This worked example teaches from computer predictions alone: the structures and the binding outcomes are both calculated, and no assay stands behind either.

Target, tRNA (Guanosine(18)-2'-O)-methyltransferase: MQLSHEETQFERKTFPITIICDHIYFQQNIGSIFRISEAFGVEAIFFLGKDIPLTPRKINKTSRSTHLRVPYTVVETELEIKEYLLANKYEIIALEIAHNSEALQKVSIERNKKIALLIGSEISGVSESLLEIAHQVVHIDMFGANSSMNVAQAASICLYEITNQLLQLK

Starting binder: MVEIIKDGERYRFIYGQHVAFWNALSGTIYYSEDKDSYQVKPQSETFKTPEEALEKFKRLAGLL

Backbone model:
Amino acid sequence: MQLSHEETQFERKTFPITIICDHIYFQQNIGSIFRISEAFGVEAIFFLGKDIPLTPRKINKTSRSTHLRVPYTVVETELEIKEYLLANKYEIIALEIAHNSEALQKVSIERNKKIALLIGSEISGVSESLLEIAHQVVHIDMFGANSSMNVAQAASICLYEITNQLLQLK
Amino acid sequence: MVEIIKDGERYRFIYGQHVAFWNALSGTIYYSEDKDSYQVKPQSETFKTPEEALEKFKRLAGLL
């Protein structure tokens, strides 16, 4: 028997995790990112890019109103987001398949650090400029012929691992 | 009167068109003077208590 929404009793918790969306424009992905961010207690979302489609009508259709519970903003330039992350001393983790990436489960998480999770465009991934400032680059091991995964699905797996590690550091 | 909505470790402050989120763990306030934009921007100063965060929100909203 499934539990009703009212019977589901999860502890409400926020983690020191901010998601940086590098040129993510597809409305279904934007909506999914709001939903997983709310579900995993993400502190805030930054959308990097110009003309990100964040009208209330578009967001509300795909986020199931989670955009009302998670603070978010648009940042138009890479310089602006780089300066923000460095000034505020974020541990920067990029989710990308790269020559220097490590498997996600090997990610190093410190209990007293704010985390910025960089996720990228389905078309072009995380920009090289942003990868250069990342303290860690992680990938999700895949075992099929297709080496590509939807960005929101990948982000949810990454958030699960990171939040699980943060819970264990208590 | 400032409307205060507590949701776990997150607080939301609303006064007219002014809106903010404050996260008790990070201490960061995310503020906008236009609640209809739905966007909020982080402030550089952090606060340790909801009372301090509310005072900052009142200053941003022009109530102090």
């Amino acid at each position: 028997m499934q539990l009703s929404h009212e019977e589901t009793q999860f502890e409400r918790k926020t983690f020191p995790i901010t998601i940086i969306c590098d040129h993510i424009y597809f409305q279904q992905n934007i909506g999914s990112i709001f939903r997983i961010s709310e579900a995993f207690g993400v502190e805030a979302i930054f959308f990097l890019g110009k003309d990100i489609p964040l009208t209330p009508r578009k967001i509300n259709k795909t986020s199931r109103s989670t955009h009302l519970r998670v603070p978010y903003t648009v940042v138009e330039t890479e310089l602006e987001i780089k300066e923000y992350l460095l000034a505020n001393k974020y541990e920067i983790i990029a989710l990308e398949i790269a020559h220097n990436s490590e498997a996600l489960q090997k990610v190093s998480i410190e209990r007293n650090k704010k985390i910025a999770l960089l996720i990228g465009s389905e078309i072009s991934g995380v920009s090289e400029s942003l990868l250069e400032i990342a303290h860690q680059v992680v990938h999700i091991d895949m075992f099929g012929a297709n080496s590509s995964m939807n960005v929101a699905q990948a982000a949810s797996i990454c958030l699960y691992e990171i939040t699980n590690q943060l819970l264990q550091l208590k | 009167m400032v409307e205060i909505i507590k949701d776990g470790e997150r607080y939301r402050f609303i006064y007219g068109q002014h809106v903010a989120f404050w996260n008790a763990l990070s201490g960061t306030i995310y503020y906008s003077e236009d609640k209809d934009s739905y966007q909020v921007k982080p402030q550089s100063e952090t606060f340790k208590t909801p009372e301090e965060a509310l005072e900052k929100f009142k200053r941003l909203a022009g109530l102090l």

### Step 1: p.Asn23Lys

The starting binder is the first reference. Its Asn23 lies in the third strand and packs against the target's Glu43. The mutation replaces this neutral, polar side chain with a longer, positively charged one.

Next to the reference, the p.Asn23Lys variant is predicted to bind the target far worse. The model does not place the mutant reliably, so no new contacts can be read from it. Lysine's charge ought to suit Glu43, so simple electrostatics does not explain the result. The reference is unchanged.

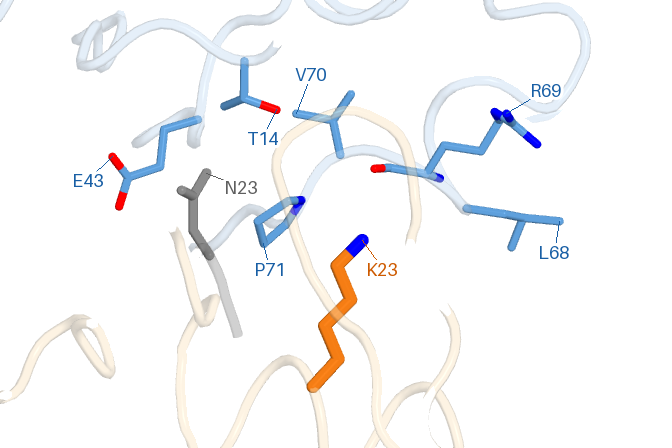
Binder p.Asn23Lys laid onto the earlier design's pose, with the old side chain gray, the new one orange and target residues including Glu43, Arg69 and Pro71 blue. Throughout, dashed lines are the polar contacts of just the one model drawn; the discussion ignores those that don't recur across predictions.

### Step 2: p.Glu9Lys

Glu9 sits in a loop of the binder, where its side chain hydrogen-bonds to the backbone of the target's Thr14. The mutation reverses its charge, from negative to positive.

The mutant p.Glu9Lys is classified, by prediction, as strongly affinity-reducing. Again the modelled pose is too uncertain to give contacts. A plausible reason is repulsion, since the target's Arg12 and Lys13 put positive charge next to Thr14. Glu9 stays in the reference.

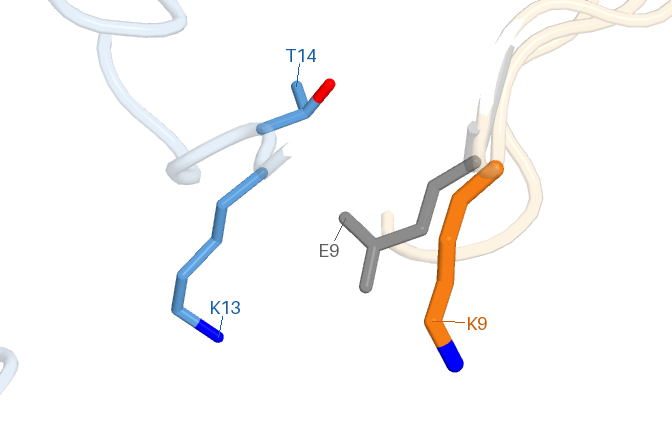
Binder p.Glu9Lys beside the target's Lys13 and Thr14.

### Step 3: p.Pro42Arg

Pro42, in a binder loop, packs against two aromatic residues of the target, Phe46 and Tyr84. The mutation exchanges a compact, nonpolar side chain for a long, charged one.

For p.Pro42Arg, the predicted effect is strongly unfavorable for binding. No dependable pose emerges, so the new arginine's surroundings remain unknown. Its size and charge probably fit poorly where a small nonpolar group had rested on aromatic rings. The reference keeps Pro42.

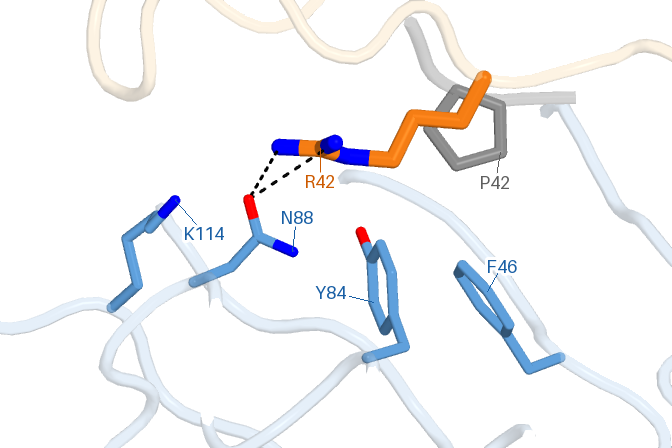
Binder p.Pro42Arg near the target's Phe46, Tyr84, Asn88 and Lys114.

### Step 4: p.Gly8Ala

Gly8 is a loop residue next to the binder's Asp7. Having no side chain, it makes only slight contact with the target's Arg12. The mutation adds a single methyl group.

Next to the reference, the p.Gly8Ala variant is predicted to bind the target better. Ala8 now packs against the target's Arg12 and Lys13, and the binder's Leu25 gains contact with Pro16. There are losses too: the binder's Asp7 gives up its salt bridge with the target's Arg69, and Phe21 its packing there. The added methyl likely helps by covering more of the target's surface. Ala8 is carried forward in the new reference.

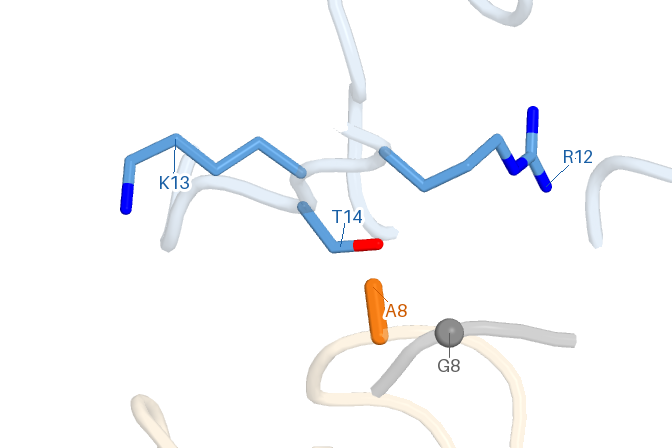
Binder p.Gly8Ala beside the target's Arg12, Lys13 and Thr14.

### Step 5: p.Gln39Glu

Gln39, in a binder loop, packs against the target's Tyr72. The mutation keeps nearly the same size and shape but introduces a negative charge.

The mutant p.Gln39Glu is classified, by prediction, as affinity-neutral. Glu39 packs on Tyr72, Thr73 and Val74 of the target, and hydrogen-bonds to Thr73 and to the backbone of Val74. Meanwhile, the binder's neighboring Tyr38 loses its backbone-to-backbone hydrogen bond with Tyr72. That loss may offset the gains. The reference retains Gln39.

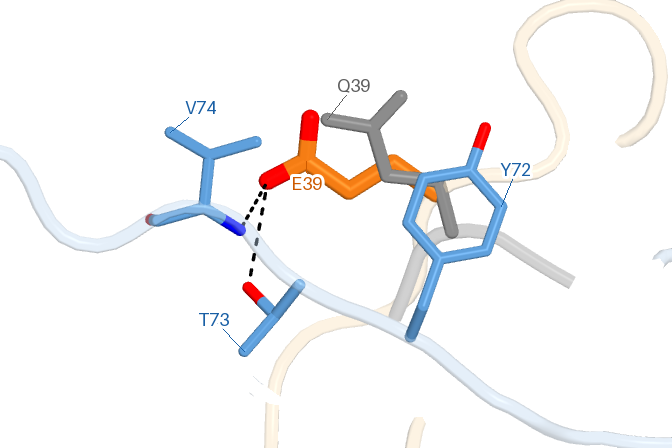
Binder p.Gln39Glu beside the target's Tyr72, Thr73 and Val74.

### Step 6: p.Thr28Glu

Thr28, in the fourth strand, makes only marginal contact with the target's Glu43, Tyr84, Tyr90 and Lys114. The mutation puts a longer, negatively charged side chain there.

For p.Thr28Glu, the predicted effect is strongly unfavorable for binding. Yet the local contacts look rich: Glu28 hydrogen-bonds to the target's Tyr84 and Tyr90 and forms a salt bridge with Lys114. Elsewhere, the binder's Tyr30 loses its hydrogen bond and packing with Glu43, and Glu9 loses a salt bridge with Lys13. Negative charge near the target's own Glu43 may be part of the cost. Thr28 remains in the reference.

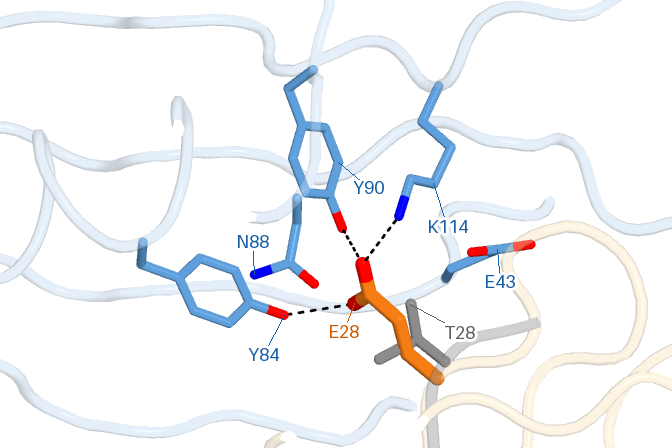
Binder p.Thr28Glu among the target's Glu43, Tyr84, Asn88, Tyr90 and Lys114.

### Step 7: p.Pro42Ala

In the current reference, the binder's Pro42 packs on the target's Phe46, Thr73 and Tyr84. This mutation keeps the position nonpolar but makes the side chain smaller.

Next to the reference, the p.Pro42Ala variant is predicted to bind the target far worse. Ala42 still touches Tyr84 but no longer reaches Phe46 or Thr73. The binder's Arg10 also loses its hydrogen bond to the backbone of the target's Glu43. The smaller side chain probably covers too little of the target's surface. Pro42 stays.

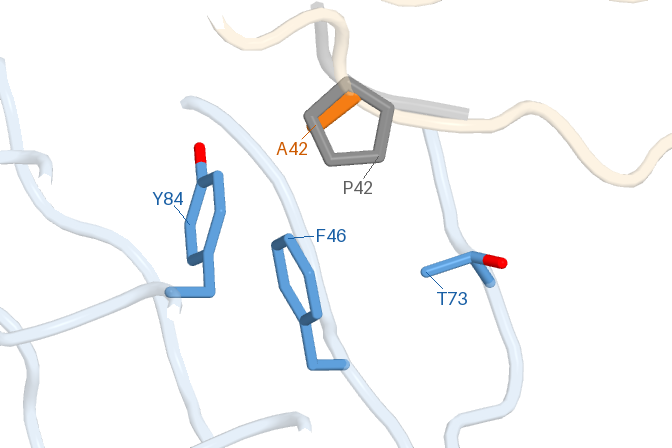
Binder p.Pro42Ala beside the target's Phe46, Thr73 and Tyr84.

### Step 8: p.Thr28Met

Position 28 of the binder returns, with Thr28 still making only marginal contact with Glu43, Tyr84, Tyr90 and Lys114 of the target. This time the replacement is long, flexible and uncharged.

The mutant p.Thr28Met is classified, by prediction, as affinity-enhancing. Met28 packs on the target's Tyr84, Asn88 and Lys114. Its length and nonpolar character plausibly let it cover this patch without bringing a charge. Met28 joins Ala8 in the new reference.

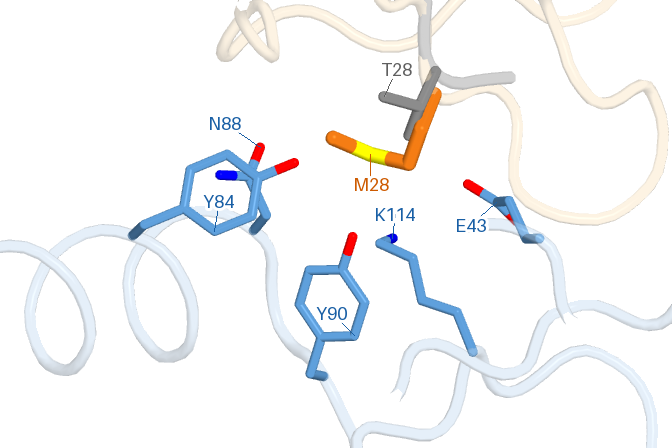
Binder p.Thr28Met among the target's Glu43, Tyr84, Asn88, Tyr90 and Lys114.

### Step 9: p.Tyr38Asp

Tyr38, in a binder loop, packs on the target's Arg69, Val70, Pro71 and Tyr72, and pairs with Tyr72 through a backbone-to-backbone hydrogen bond. The mutation replaces the large aromatic ring with a small, negatively charged group.

For p.Tyr38Asp, the predicted effect is neutral for binding. Asp38 keeps the backbone pairing and contact with Arg69 and Tyr72, but gives up Val70 and Pro71. It also forms a salt bridge with Arg69, which may compensate for the lost packing. The reference keeps Tyr38.

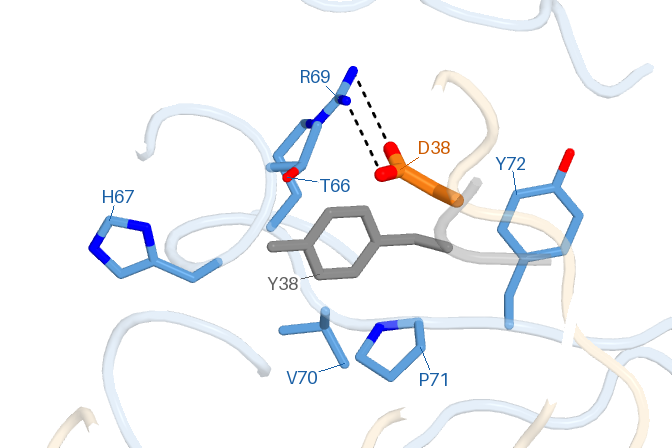
Binder p.Tyr38Asp near target residues including Thr66, Arg69, Pro71 and Tyr72.

### Step 10: p.Ser44Asn

Ser44 is a loop residue of the binder that only grazes the target's Asn88. The mutation substitutes a longer side chain ending in an amide.

Next to the reference, the p.Ser44Asn variant is predicted to bind the target better. Asn44 hydrogen-bonds to Asn88, and the binder's Glu9 gains packing against Thr14. The longer polar side chain likely reaches a partner that serine did not. Asn44 is carried forward, alongside Ala8 and Met28.

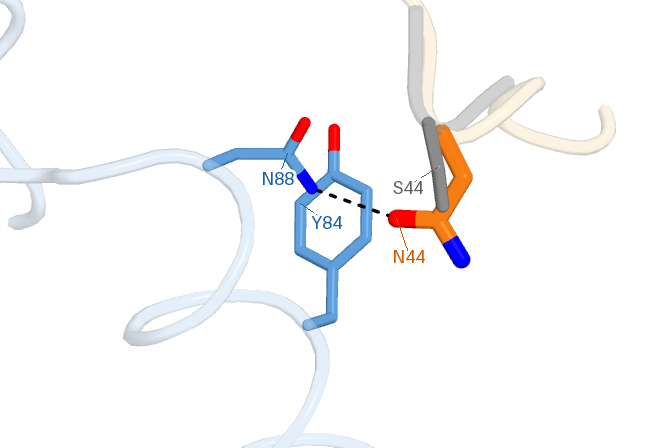
Binder p.Ser44Asn beside the target's Tyr84 and Asn88.

### Step 11: p.Val40Ile

Val40, in a binder loop, packs on the target's Pro71. Its backbone pairs with that of Tyr72 and also hydrogen-bonds to Thr73. The mutation lengthens the nonpolar side chain by one carbon.

The mutant p.Val40Ile is classified, by prediction, as strongly affinity-reducing. Ile40 keeps Pro71 and the pairing with Tyr72, but the backbone hydrogen bond to Thr73 is gone. The binder's Glu9, Arg10 and Tyr38 each lose a packing contact as well. The site may have little room for extra bulk. Val40 stays.

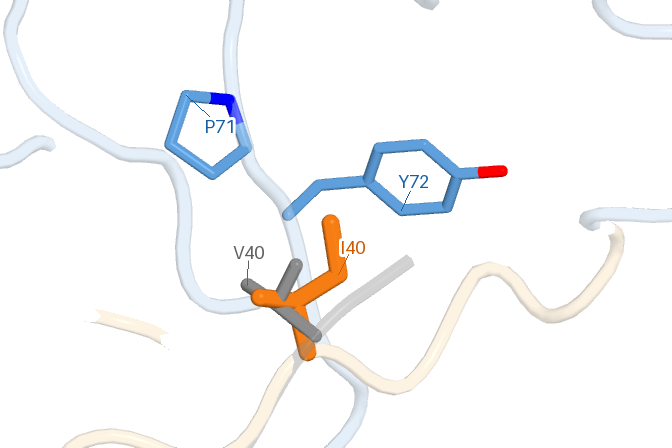
Binder p.Val40Ile beside the target's Pro71 and Tyr72.

### Step 12: p.Glu9Lys

The charge reversal at position 9 is now made in the improved reference. Here the binder's Glu9 forms a salt bridge with the target's Lys13, hydrogen-bonds to the backbone of Thr14 and packs on Thr14.

For p.Glu9Lys, the predicted effect is unfavorable for binding. Lys9 has only slight contact with Thr14, and the binder's Arg10 loses its hydrogen bond to the backbone of Glu43. Like charges at Lys9 and the target's Lys13 offer a reasonable explanation. Glu9 remains in the reference.

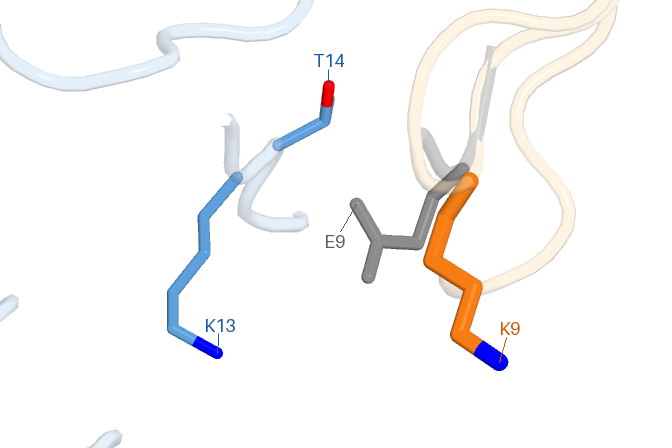
Binder p.Glu9Lys, made in the later reference, beside the target's Lys13 and Thr14.

### Step 13: p.Tyr38Phe

In the reference, the binder's Tyr38 packs along the target from Leu68 to Tyr72, and its side chain hydrogen-bonds to the backbone of Leu68. The mutation removes the hydroxyl and keeps the ring.

Next to the reference, the p.Tyr38Phe variant is predicted to bind the target equally well. Phe38 still packs on Arg69, Pro71 and Tyr72 and keeps the backbone pairing with Tyr72. It loses the hydrogen bond to Leu68, which therefore seems to add little to predicted affinity. Tyr38 is retained.

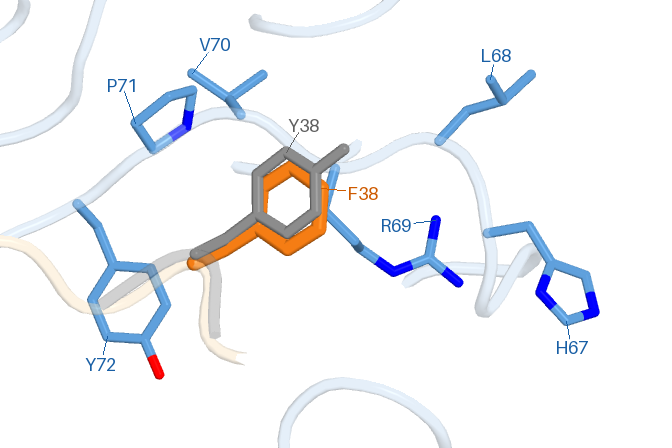
Binder p.Tyr38Phe near target residues including Leu68, Arg69, Pro71 and Tyr72.

### Step 14: p.Thr46Val

Thr46, in a binder loop, has only glancing contact with the target's Asn88 and Lys114. The mutation swaps its hydroxyl for a methyl group, with little change in size.

The mutant p.Thr46Val is classified, by prediction, as affinity-neutral. Val46 meets the same two target residues just as lightly. With so little contact on either side of the change, polarity here probably matters little. The reference keeps Thr46.

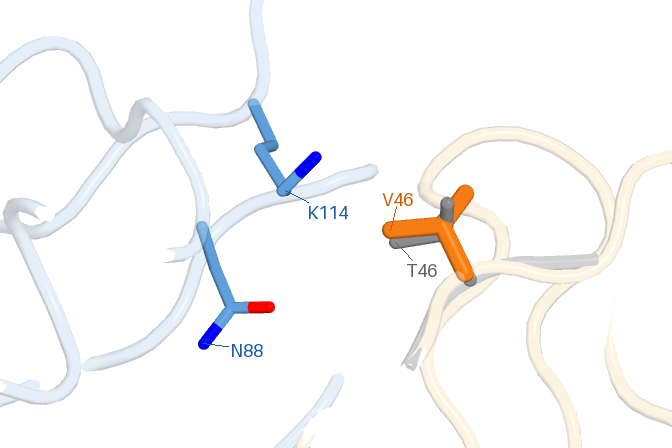
Binder p.Thr46Val near the target's Asn88 and Lys114.

### Step 15: p.Val40Thr

The binder's Val40 still packs on the target's Pro71 and makes its backbone hydrogen bonds to Tyr72 and Thr73. This mutation roughly preserves its size but adds a hydroxyl.

For p.Val40Thr, the predicted effect is strongly unfavorable for binding. Thr40 keeps all of those contacts and even adds a side-chain hydrogen bond to the backbone of Tyr72. Nearby, the binder's Arg10 and Tyr38 lose packing on Pro71. A polar group may be unwelcome against this nonpolar surface, though the contacts alone hardly account for so large a drop. Val40 stays.

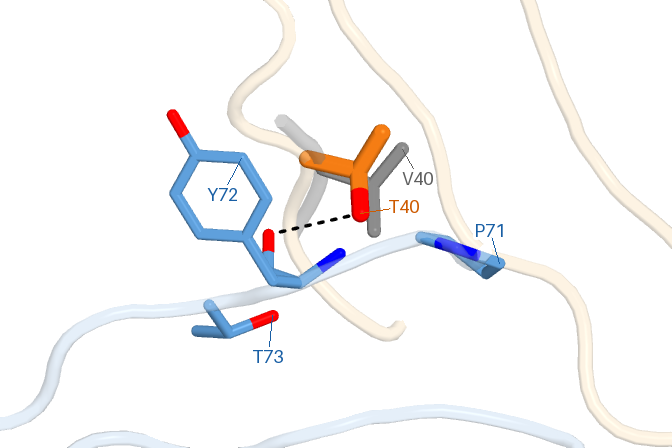
Binder p.Val40Thr beside the target's Pro71, Tyr72 and Thr73.

### Step 16: p.Glu9Pro

The binder's Glu9 holds its salt bridge with the target's Lys13 and its hydrogen bond to the backbone of Thr14. The mutation replaces it with a nonpolar, uncharged residue.

Next to the reference, the p.Glu9Pro variant is predicted to bind the target worse. Pro9 packs on Thr14 but makes neither polar interaction. The binder's Ala8 also loses its packing on Arg12 and Lys13. The missing negative charge is a likely contributor. Glu9 is kept.

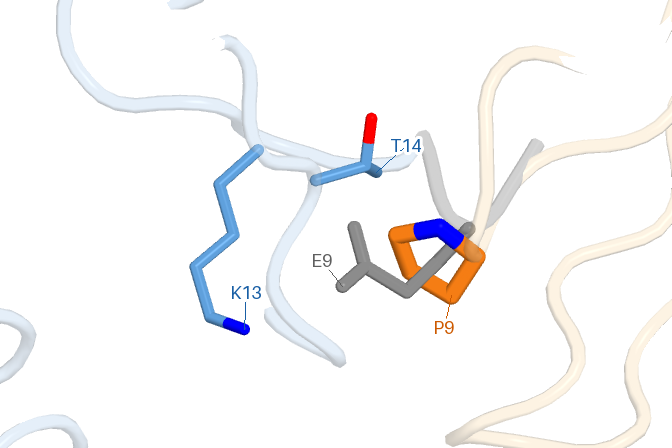
Binder p.Glu9Pro beside the target's Lys13 and Thr14.

### Step 17: p.Tyr38Trp

The binder's Tyr38 packs on the target from Leu68 to Tyr72 and hydrogen-bonds to the backbone of Leu68. The mutation introduces a larger aromatic side chain.

The mutant p.Tyr38Trp is classified, by prediction, as affinity-neutral. Trp38 reproduces every contact of Tyr38, while the binder's Glu9 loses its salt bridge with Lys13. The extra ring area seems to bring no further benefit. The reference retains Tyr38.

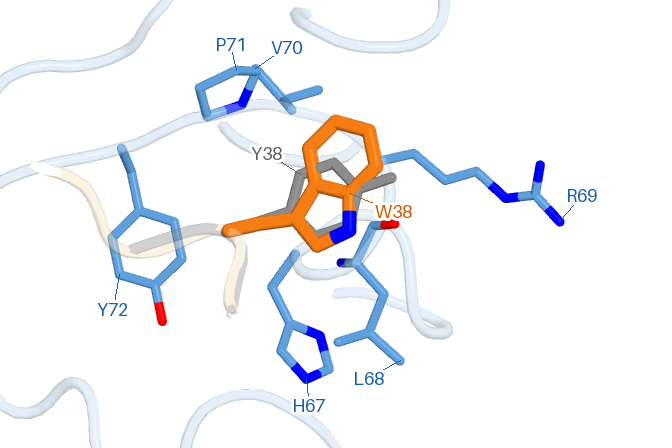
Binder p.Tyr38Trp near target residues including Leu68, Arg69, Pro71 and Tyr72.

### Step 18: p.Ser26Glu

Ser26, in a binder loop, hydrogen-bonds to the target's Glu43 and packs on Lys114. The mutation makes this small, neutral residue longer and negatively charged.

For p.Ser26Glu, the predicted effect is strongly unfavorable for binding. The model gives no trustworthy placement, so new contacts cannot be described. Repulsion from Glu43 is a plausible cause, even with Lys114 close by. Ser26 stays.

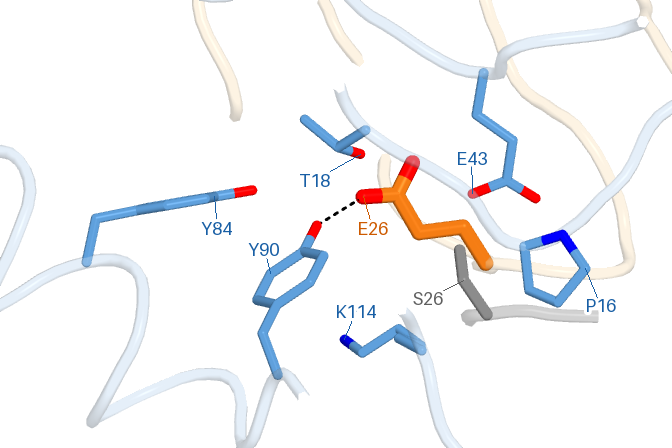
Binder p.Ser26Glu near target residues including Glu43, Tyr84 and Lys114.

### Step 19: p.Met28Glu

The binder's Met28 packs on the target's Tyr84, Asn88 and Lys114. The mutation substitutes a charged side chain for this nonpolar one.

Next to the reference, the p.Met28Glu variant is predicted to bind the target far worse. Glu28 hydrogen-bonds to Tyr84 and forms a salt bridge with Lys114, but its packing is gone, and the binder's Asn23 loses its hydrogen bond to Glu43. As with p.Thr28Glu, the new polar contacts do not appear to repay the cost of a negative charge here. Met28 remains.

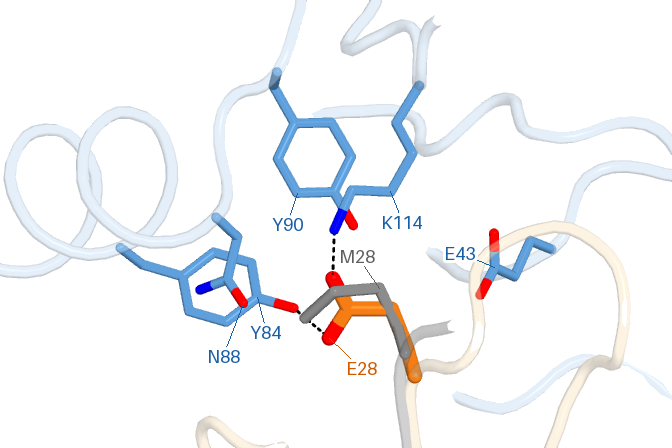
Binder p.Met28Glu among the target's Glu43, Tyr84, Asn88, Tyr90 and Lys114.

### The final design

The best design overall carries p.Gly8Ala/p.Thr28Met/p.Ser44Asn and is predicted to bind far better than the starting binder.

Final binder: MVEIIKDAERYRFIYGQHVAFWNALSGMIYYSEDKDSYQVKPQNETFKTPEEALEKFKRLAGLL

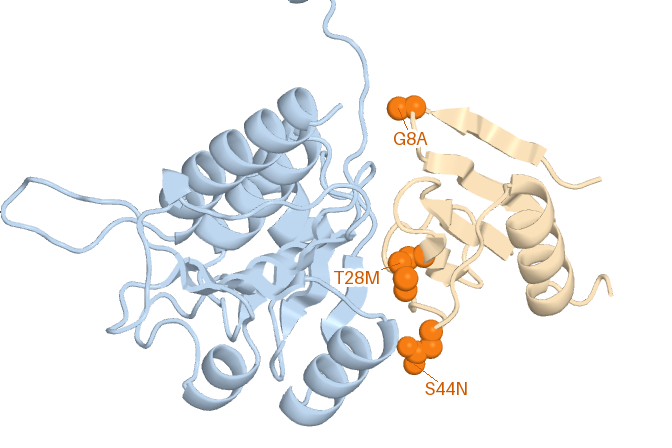
The whole final complex, with the target pale blue, the binder pale orange and the side chains that differ from the start shown as orange spheres.

### What this target wants from a binder

The predictions favor a binder that matches each part of this surface with a different chemistry. Near the target's Arg12, Lys13 and Thr14, they favor a negative charge at position 9, since both lysine and proline do worse there. A small nonpolar side chain at position 8 adds useful contact.

Along the target's Leu68 to Thr73, position 40 is exacting: valine is preferred to both the bulkier isoleucine and the more polar threonine. Position 38 is tolerant, with tyrosine, phenylalanine, tryptophan and aspartate all predicted to perform about equally. Position 39 accepts glutamine or glutamate.

Against Phe46, Thr73 and Tyr84, position 42 favors proline; alanine and arginine both fare far worse. Around Tyr84, Asn88 and Lys114, position 28 favors a long, uncharged, nonpolar side chain such as methionine, and asparagine at position 44 can add a hydrogen bond to Asn88. Position 46 shows no preference between threonine and valine.

The main thing to avoid is negative charge at positions 26 and 28, close to the target's Glu43; at position 28, even a salt bridge with Lys114 does not rescue it. Lysine at position 23 is also disfavored, for reasons the models leave open. The binder's Asp7, Arg10 and Tyr30 make polar contacts in the final model, but no step changes them, so their importance remains untested. More broadly, a longer list of contacts does not guarantee a better prediction: a new side chain must also suit the charge, size and polarity of its surroundings.